# Designing a small binder against a cyanobacterial DUF1816 domain

## The target and its site

The target is a DUF1816 domain-containing protein from the cyanobacterium Acaryochloridaceae RU_4_10; the chain used here may be just one domain of it. The binder is a minibinder of 63 residues. Every structure and every binding outcome below is a plausible guess from a structure prediction model, and nothing has been measured in a lab.

Target sequence: MTLTLDDRQSILSVGWWLEVGATHPLRISYFGPFEDHTAAECAKHEFLEDFEHEKANIVYARARLCEPRQRVIYENELTIEDLKTSPPTFFEALVMR

The site on the target is mixed. One helix offers H37, E41, K44, H45, L48 and E49, and a loop runs on from it through F51 to K55. Next to these lies a strand, I58 to A63, with an open edge that another strand can pair with. P87, P88 and T89 form a further patch, and W16 sits near H37. A binder therefore meets greasy surface, charges of both signs and exposed backbone, all close together.

Starting binder: PEIEETRERREYRSGRTVFRATIRAGGREITYDLFIAAFPSEAAAQEALDEIVRSTIENLRAQ

In the starting model, the binder's strand 3 pairs with the target's strand: D33 and F35 make backbone hydrogen bonds to A61 and V59. The binder's Y12, R13 and S14 sit by the end of the target helix, and its own helix reaches P87 through I52. Each variant below is built on the running best, which at first is this starting design.

## First strands and the long helix

The first variant carries a single swap, V18A. V18 is on the binder's strand 2, where it only grazes the target's L48. Following V18A, this binder is predicted to bind the target less tightly, so the starting design remains the running best. A18 has no steady contact with the target. Binder R10 does pick up a salt bridge with the target's E49, but that does not make up the difference. Losing some greasy side chain near L48 is a likely reason.

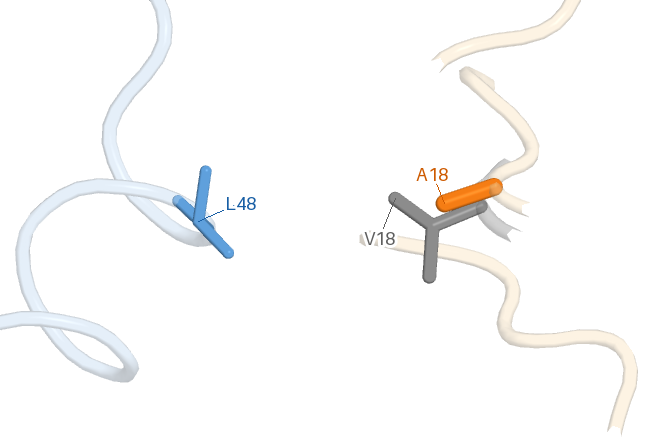
V18A in close-up, with the old side chain in gray, the new one in orange and the target's L48 in blue. Here and below, any dashes link polar atoms that lie close in one sampled model; the description keeps to bonds found in a majority of the models.

The next variant pairs Y12R with E47N. On strand 1, Y12 rests against the target's L48 and E49; on the helix, E47 forms a salt bridge with the target's R97. Swapped into the running best, the two changes together badly impair predicted binding, and neither is kept. The model finds no placement it trusts for this variant, so its new contacts can't be read. E47N gives up a charge that was paired with R97, which may contribute, but the two effects can't be separated.

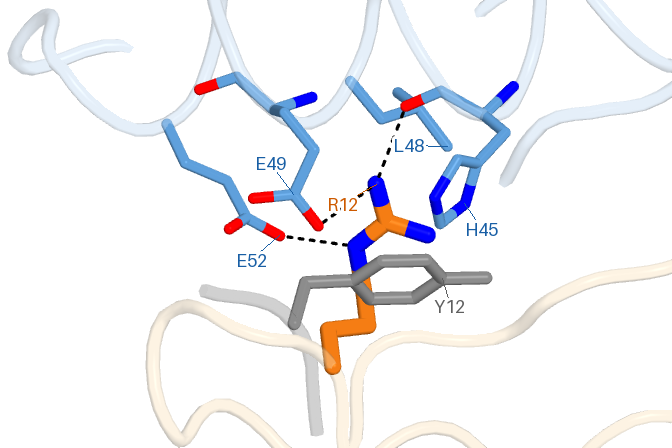
Y12R in close-up, with the target's H45, L48, E49 and E52.

I52K comes alone. I52 is on the binder's helix and lies against the target's P87. Following I52K, predicted binding is greatly reduced, and the swap is dropped. Again there is no reliable pose. Because this is the only change, the loss belongs to it: a charged lysine is probably a poor replacement for a greasy side chain beside a cluster of prolines.

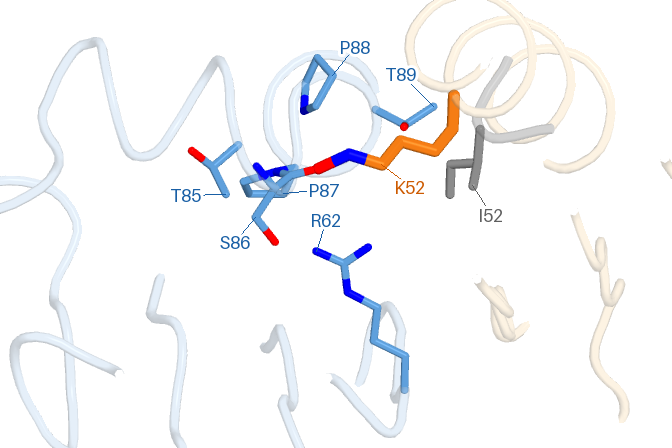
I52K in close-up, with the target's R62, T85, S86, P87, P88 and T89.

## Strand 1 and the loop before strand 3

Here Y12F is combined with E29P. Y12 still lies on L48 and E49 of the target, while E29, in the loop before strand 3, just brushes H37. With both swaps, this binder is predicted to bind the target more tightly, and both are carried forward in a new running best. F12 keeps the old contacts and adds the target's H45. P29 still only brushes H37, but its neighbor R28 now lies against W16 and H37. Phenylalanine keeps the aromatic ring and sheds a polar group, which may suit L48, though the gain can't be assigned to either swap.

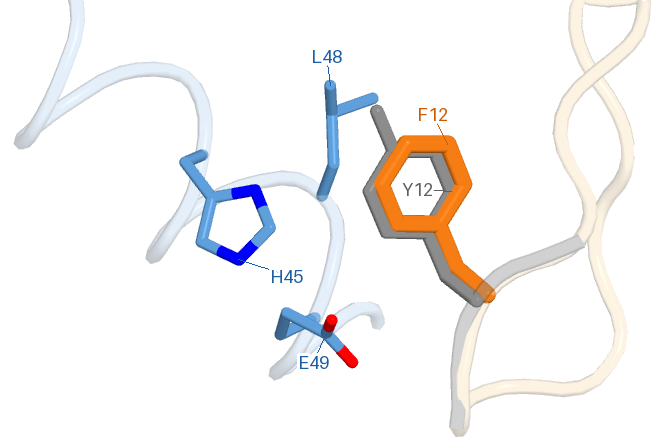
Y12F in close-up, with the target's H45, L48 and E49.

The following variant joins R28I to F35P. In the running best, R28 touches W16 and H37 of the target. F35, in the middle of strand 3, covers L48, I58 and V59 and shares backbone hydrogen bonding with V59. Swapped in together, these changes are predicted to impair binding severely, and the running best stands. No dependable pose emerges. Proline generally fits poorly within a paired strand, which may be part of the trouble, but R28I is not tested apart from it.

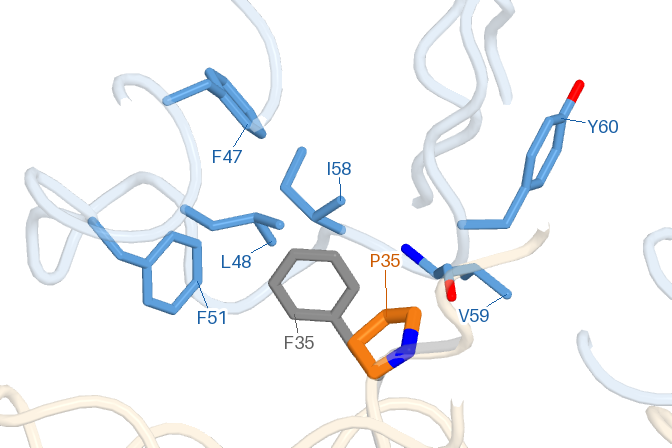
F35P laid onto the earlier design's pose, with the target's F47, L48, F51, I58, V59 and Y60.

## The S14 loop and strand 3

Next come S14W and F35W. S14's side chain hydrogen-bonds to the backbone of the target's L48, and the residue also touches F51; F35 has the contacts just described. Following this pair of swaps, predicted binding is far weaker, and neither goes forward. W14 merely skims E49, having lost the hydrogen bond to L48. W35, by contrast, keeps the strand pairing and touches more of the target, from F47 to A61. The contacts at position 35 don't explain the drop, and the lost hydrogen bond at 14 is only a possible cause.

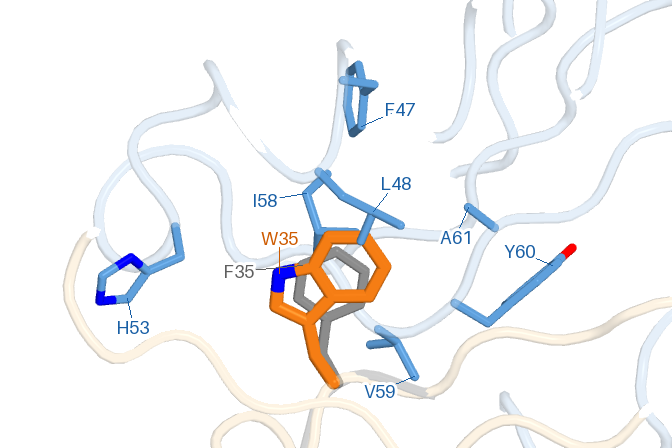
F35W in close-up, with the target's F47, L48, H53, I58, V59, Y60 and A61.

R13N is paired with L34A. R13 pairs its positive charge with the target's E49 and also makes a backbone hydrogen bond to it. L34, on strand 3, lightly touches V59 and Y60. This variant is predicted to bind the target much less tightly, and the running best is unchanged. No trustworthy pose is available. Asparagine can't supply the charge that E49 was paired with, a plausible reason, although L34A also trims a greasy side chain.

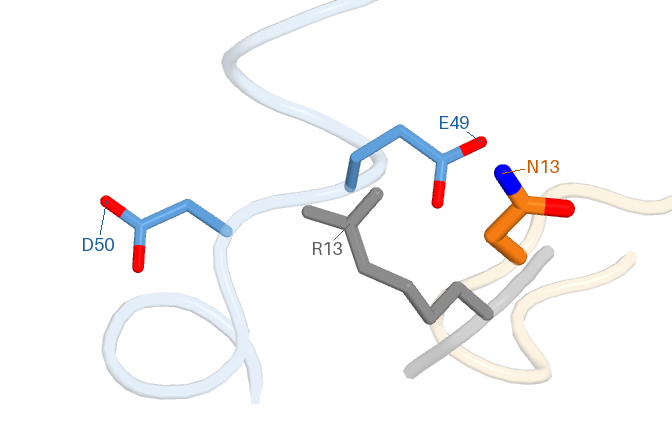
R13N in close-up, with the target's E49 and D50.

S14W returns, this time with E51H. S14 has the same contacts as before, and E51, on the helix, rests on the target's T89. Together the swaps impair predicted binding, though less drastically than the earlier pair containing S14W, and they are left out. H51 still rests on T89. W14 still reaches F51, but the hydrogen bond to L48 is gone, a likely though unproven reason for the loss.

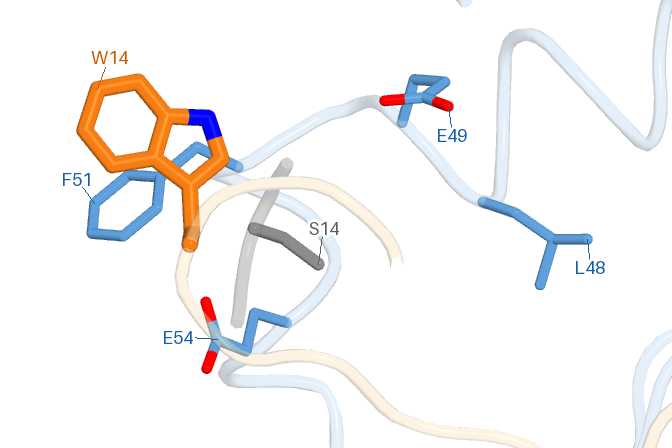
S14W in close-up, with the target's L48, E49, F51 and E54.

The next variant brings F35M and N59R. F35 covers L48, I58 and V59 of the target, and N59, far along the helix, has no steady contact. Following these swaps, binding is predicted to be enhanced, and both join the running best. M35 keeps all of F35's contacts, including the backbone pairing with V59. R59 comes near the target's R62, a like charge that gives no obvious benefit. Meanwhile, R16 gains a side-chain hydrogen bond to the backbone of L48. Methionine is greasy too, so it suits this surface, but the contacts don't show which swap brings the improvement.

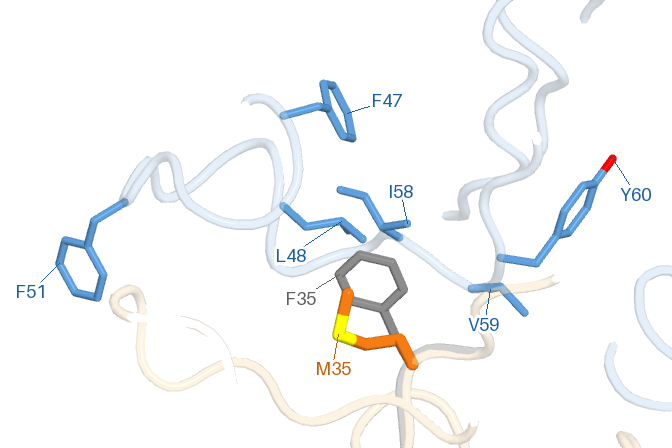
F35M in close-up, with the target's F47, L48, F51, I58, V59 and Y60.

## The S14 loop, the helix and both outer strands

S14D now arrives with A48L. S14 holds its hydrogen bond to L48 and touches E49 and F51, while A48, on the binder's helix, sits against the target's T89. The pair is predicted to weaken binding greatly, so the running best stays as it was. The model commits to no clear pose. Aspartate would put a negative charge close to the target's E49 and D50, which is likely unfavorable, but A48L may matter as well.

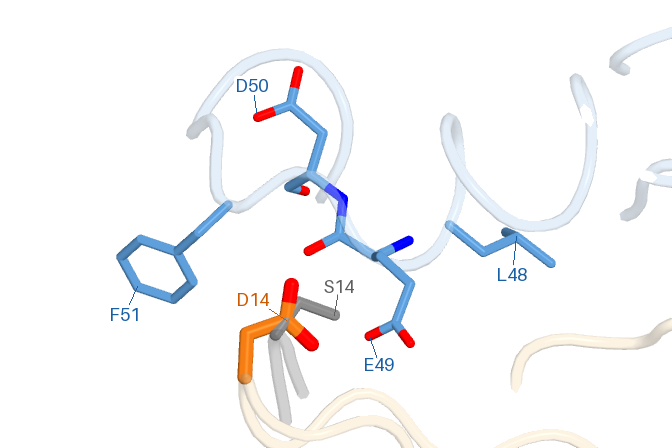
S14D laid onto the earlier design's pose, with the target's L48, E49, D50 and F51.

Then T31F is tried with A48T. T31, at the start of strand 3, lightly touches several target residues, among them E41, K44 and R62; A48 again sits on T89. Swapped into the running best, this combination sharply impairs predicted binding and is set aside. F31 lies on E41, and L34 now rests on V59, but T48 keeps only a faint touch on T89. A greasy ring beside a charged glutamate is a questionable match, though the cause could equally be A48T.

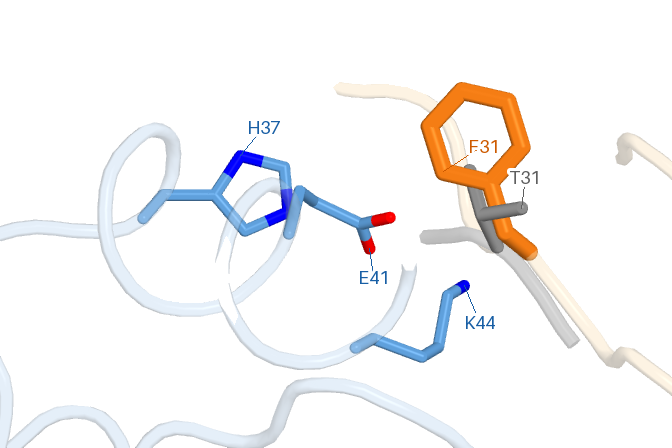
T31F in close-up, with the target's H37, E41 and K44.

F12I and M35Y follow. F12 covers H45, L48 and E49 of the target; M35 covers L48, I58 and V59 and pairs with V59's backbone. With both swapped, predicted binding is much reduced, and F12 and M35 stay. There is no reliable pose to inspect. Isoleucine is greasy but has no aromatic ring, and tyrosine brings a polar group to a greasy spot; either could hurt.

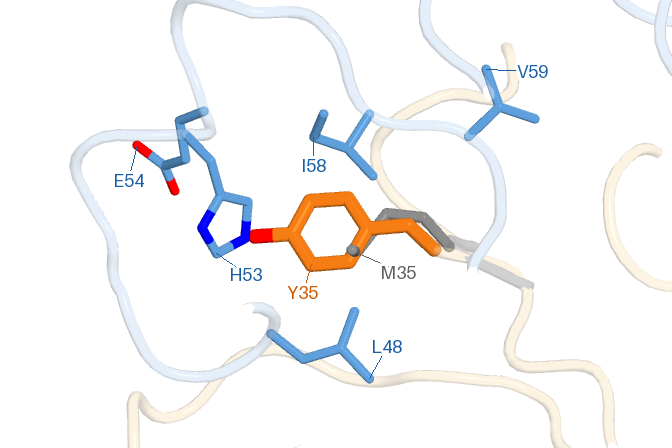
M35Y in close-up, with the target's L48, H53, E54, I58 and V59.

## From the 28 loop to the outer helix

R28L is a single swap. In the current running best, R28 no longer has a steady contact with the target. Following R28L, this binder is predicted to bind the target more tightly, and L28 becomes part of the running best. The new side chain settles on W16 and H37. An uncharged, greasy leucine probably suits the tryptophan better than arginine does, and here no other swap clouds the comparison.

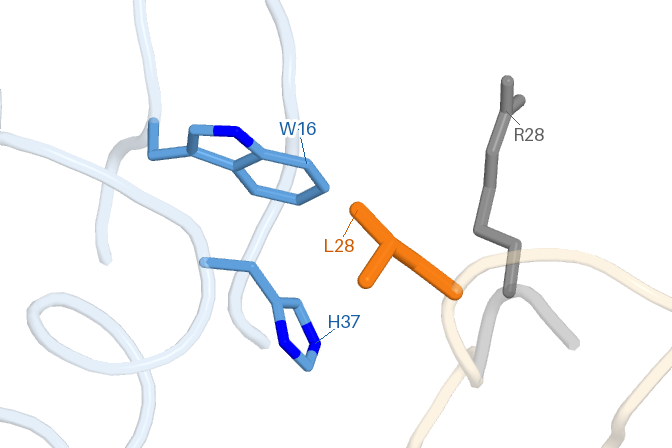
R28L in close-up, with the target's W16 and H37.

A37S, also alone, changes a loop residue after strand 3 that has no steady contact with the target. The swap leaves predicted binding about the same, and the running best is kept. S37 makes no steady contact either. L34 and F39 pick up contacts with V59 and A93, with no visible benefit. A small side chain replacing another small one away from the target would be expected to matter little.

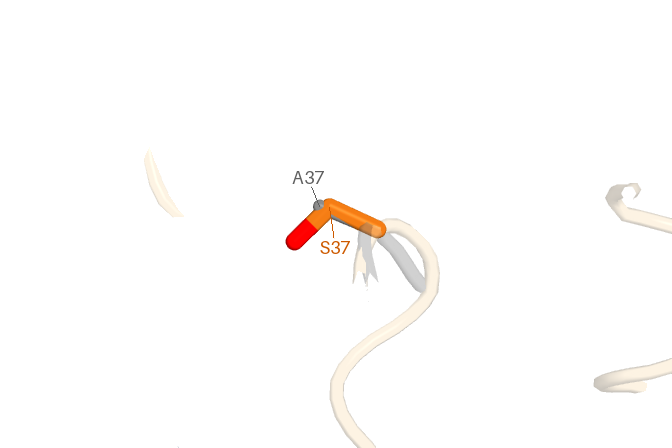
A37S in close-up, where no target residue is near enough to be drawn.

Y32N is joined by F39L. On strand 3, Y32 hydrogen-bonds to the target's R62 and lies over R62 and P87; F39, in the loop beyond, touches V59. Predicted binding is greatly reduced with this pair, and neither swap is retained. The model offers no firm pose. Asparagine has no ring to cover P87, a likely loss, but F39L removes a ring too.

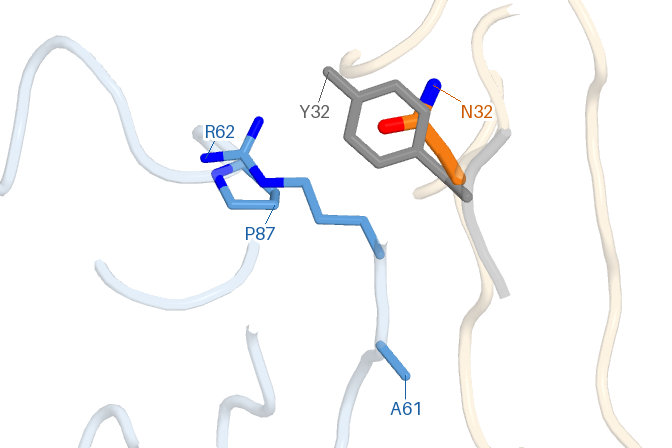
Y32N laid onto the earlier design's pose, with the target's A61, R62 and P87.

E5V stands alone on strand 1, at a position without steady target contact. This binder is predicted to bind the target about as tightly as the running best, which is therefore retained. V5 touches nothing on the target, while L34 gains a contact with Y60. With position 5 away from the interface, the small effect is unsurprising.

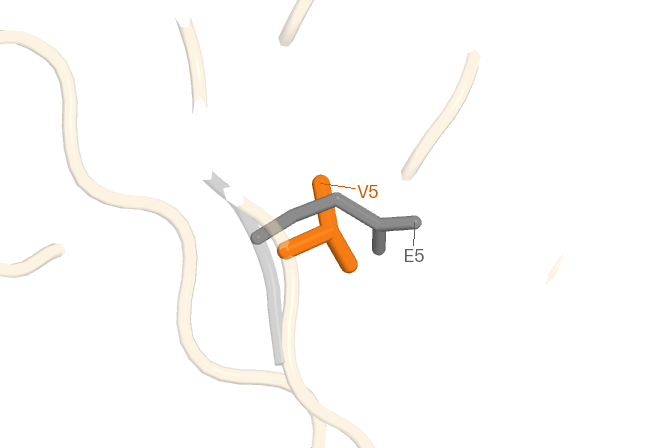
E5V in close-up, where no target residue is near enough to be drawn.

Finally, A37S is combined with S55D. A37 is free of the target, and S55, on the helix, rests against P88. Together they leave predicted binding essentially unaltered, and the running best stays. D55 still rests on P88, and L34 again touches V59. Since A37S alone also changes little, S55D seems to be tolerated, perhaps because the contact with P88 survives.

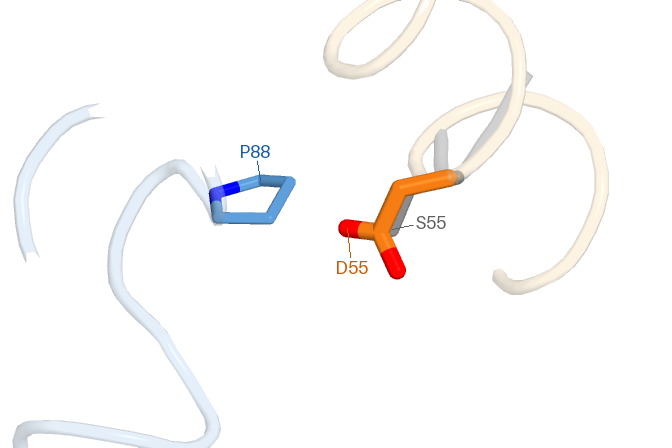
S55D in close-up, with the target's P88.

## The whole interface

The best design overall is the one that carries Y12F, E29P, F35M, N59R and R28L. It is predicted to bind far more tightly than the starting binder, with a confidently modelled interface.

Best design: PEIEETRERREFRSGRTVFRATIRAGGLPITYDLMIAAFPSEAAAQEALDEIVRSTIERLRAQ

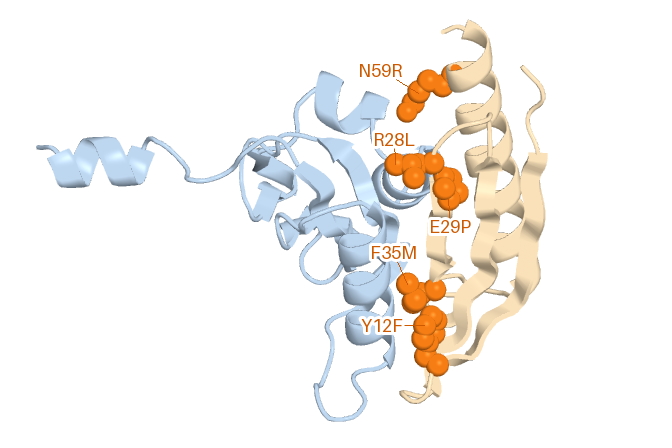
The whole complex, with the target in pale blue, the binder in pale orange and the side chains that differ from the start as orange spheres.

## What this target wants from a binder

The predictions favor a binder whose strand 3 pairs with the target's strand at V59 and A61. Position 35 does well with a greasy, flexible methionine or with phenylalanine; proline, tryptophan and tyrosine all appear in variants that fare much worse, though always beside another swap. D33 in the same strand forms a salt bridge with K44 and was never varied, so keeping it is the cautious choice. Y32 covers R62 and P87, and the one variant that removes it, along with F39, loses heavily.

Near the end of the target helix, position 12 favors an aromatic side chain, with phenylalanine in the best design; arginine and isoleucine both come in losing pairs. R13 suits the negative E49. Position 14 favors a small polar serine that can hydrogen-bond to the backbone of L48. Tryptophan and aspartate there accompany losses every time, though never alone.

The clearest lessons come from single swaps. Position 28 favors greasy leucine against W16 and H37, position 52 needs a greasy side chain by P87 rather than lysine, and V18 is better left as valine. A48 is best kept small, more tentatively, since both of its replacements came with partners. Positions 5 and 37 lie off the interface and tolerate change, so they offer little predicted gain. Above all, the predictions advise against putting charge where the target is greasy, and against counting contacts as proof: the tryptophan at 35 touched more of the target in a variant that was still predicted to bind far less well.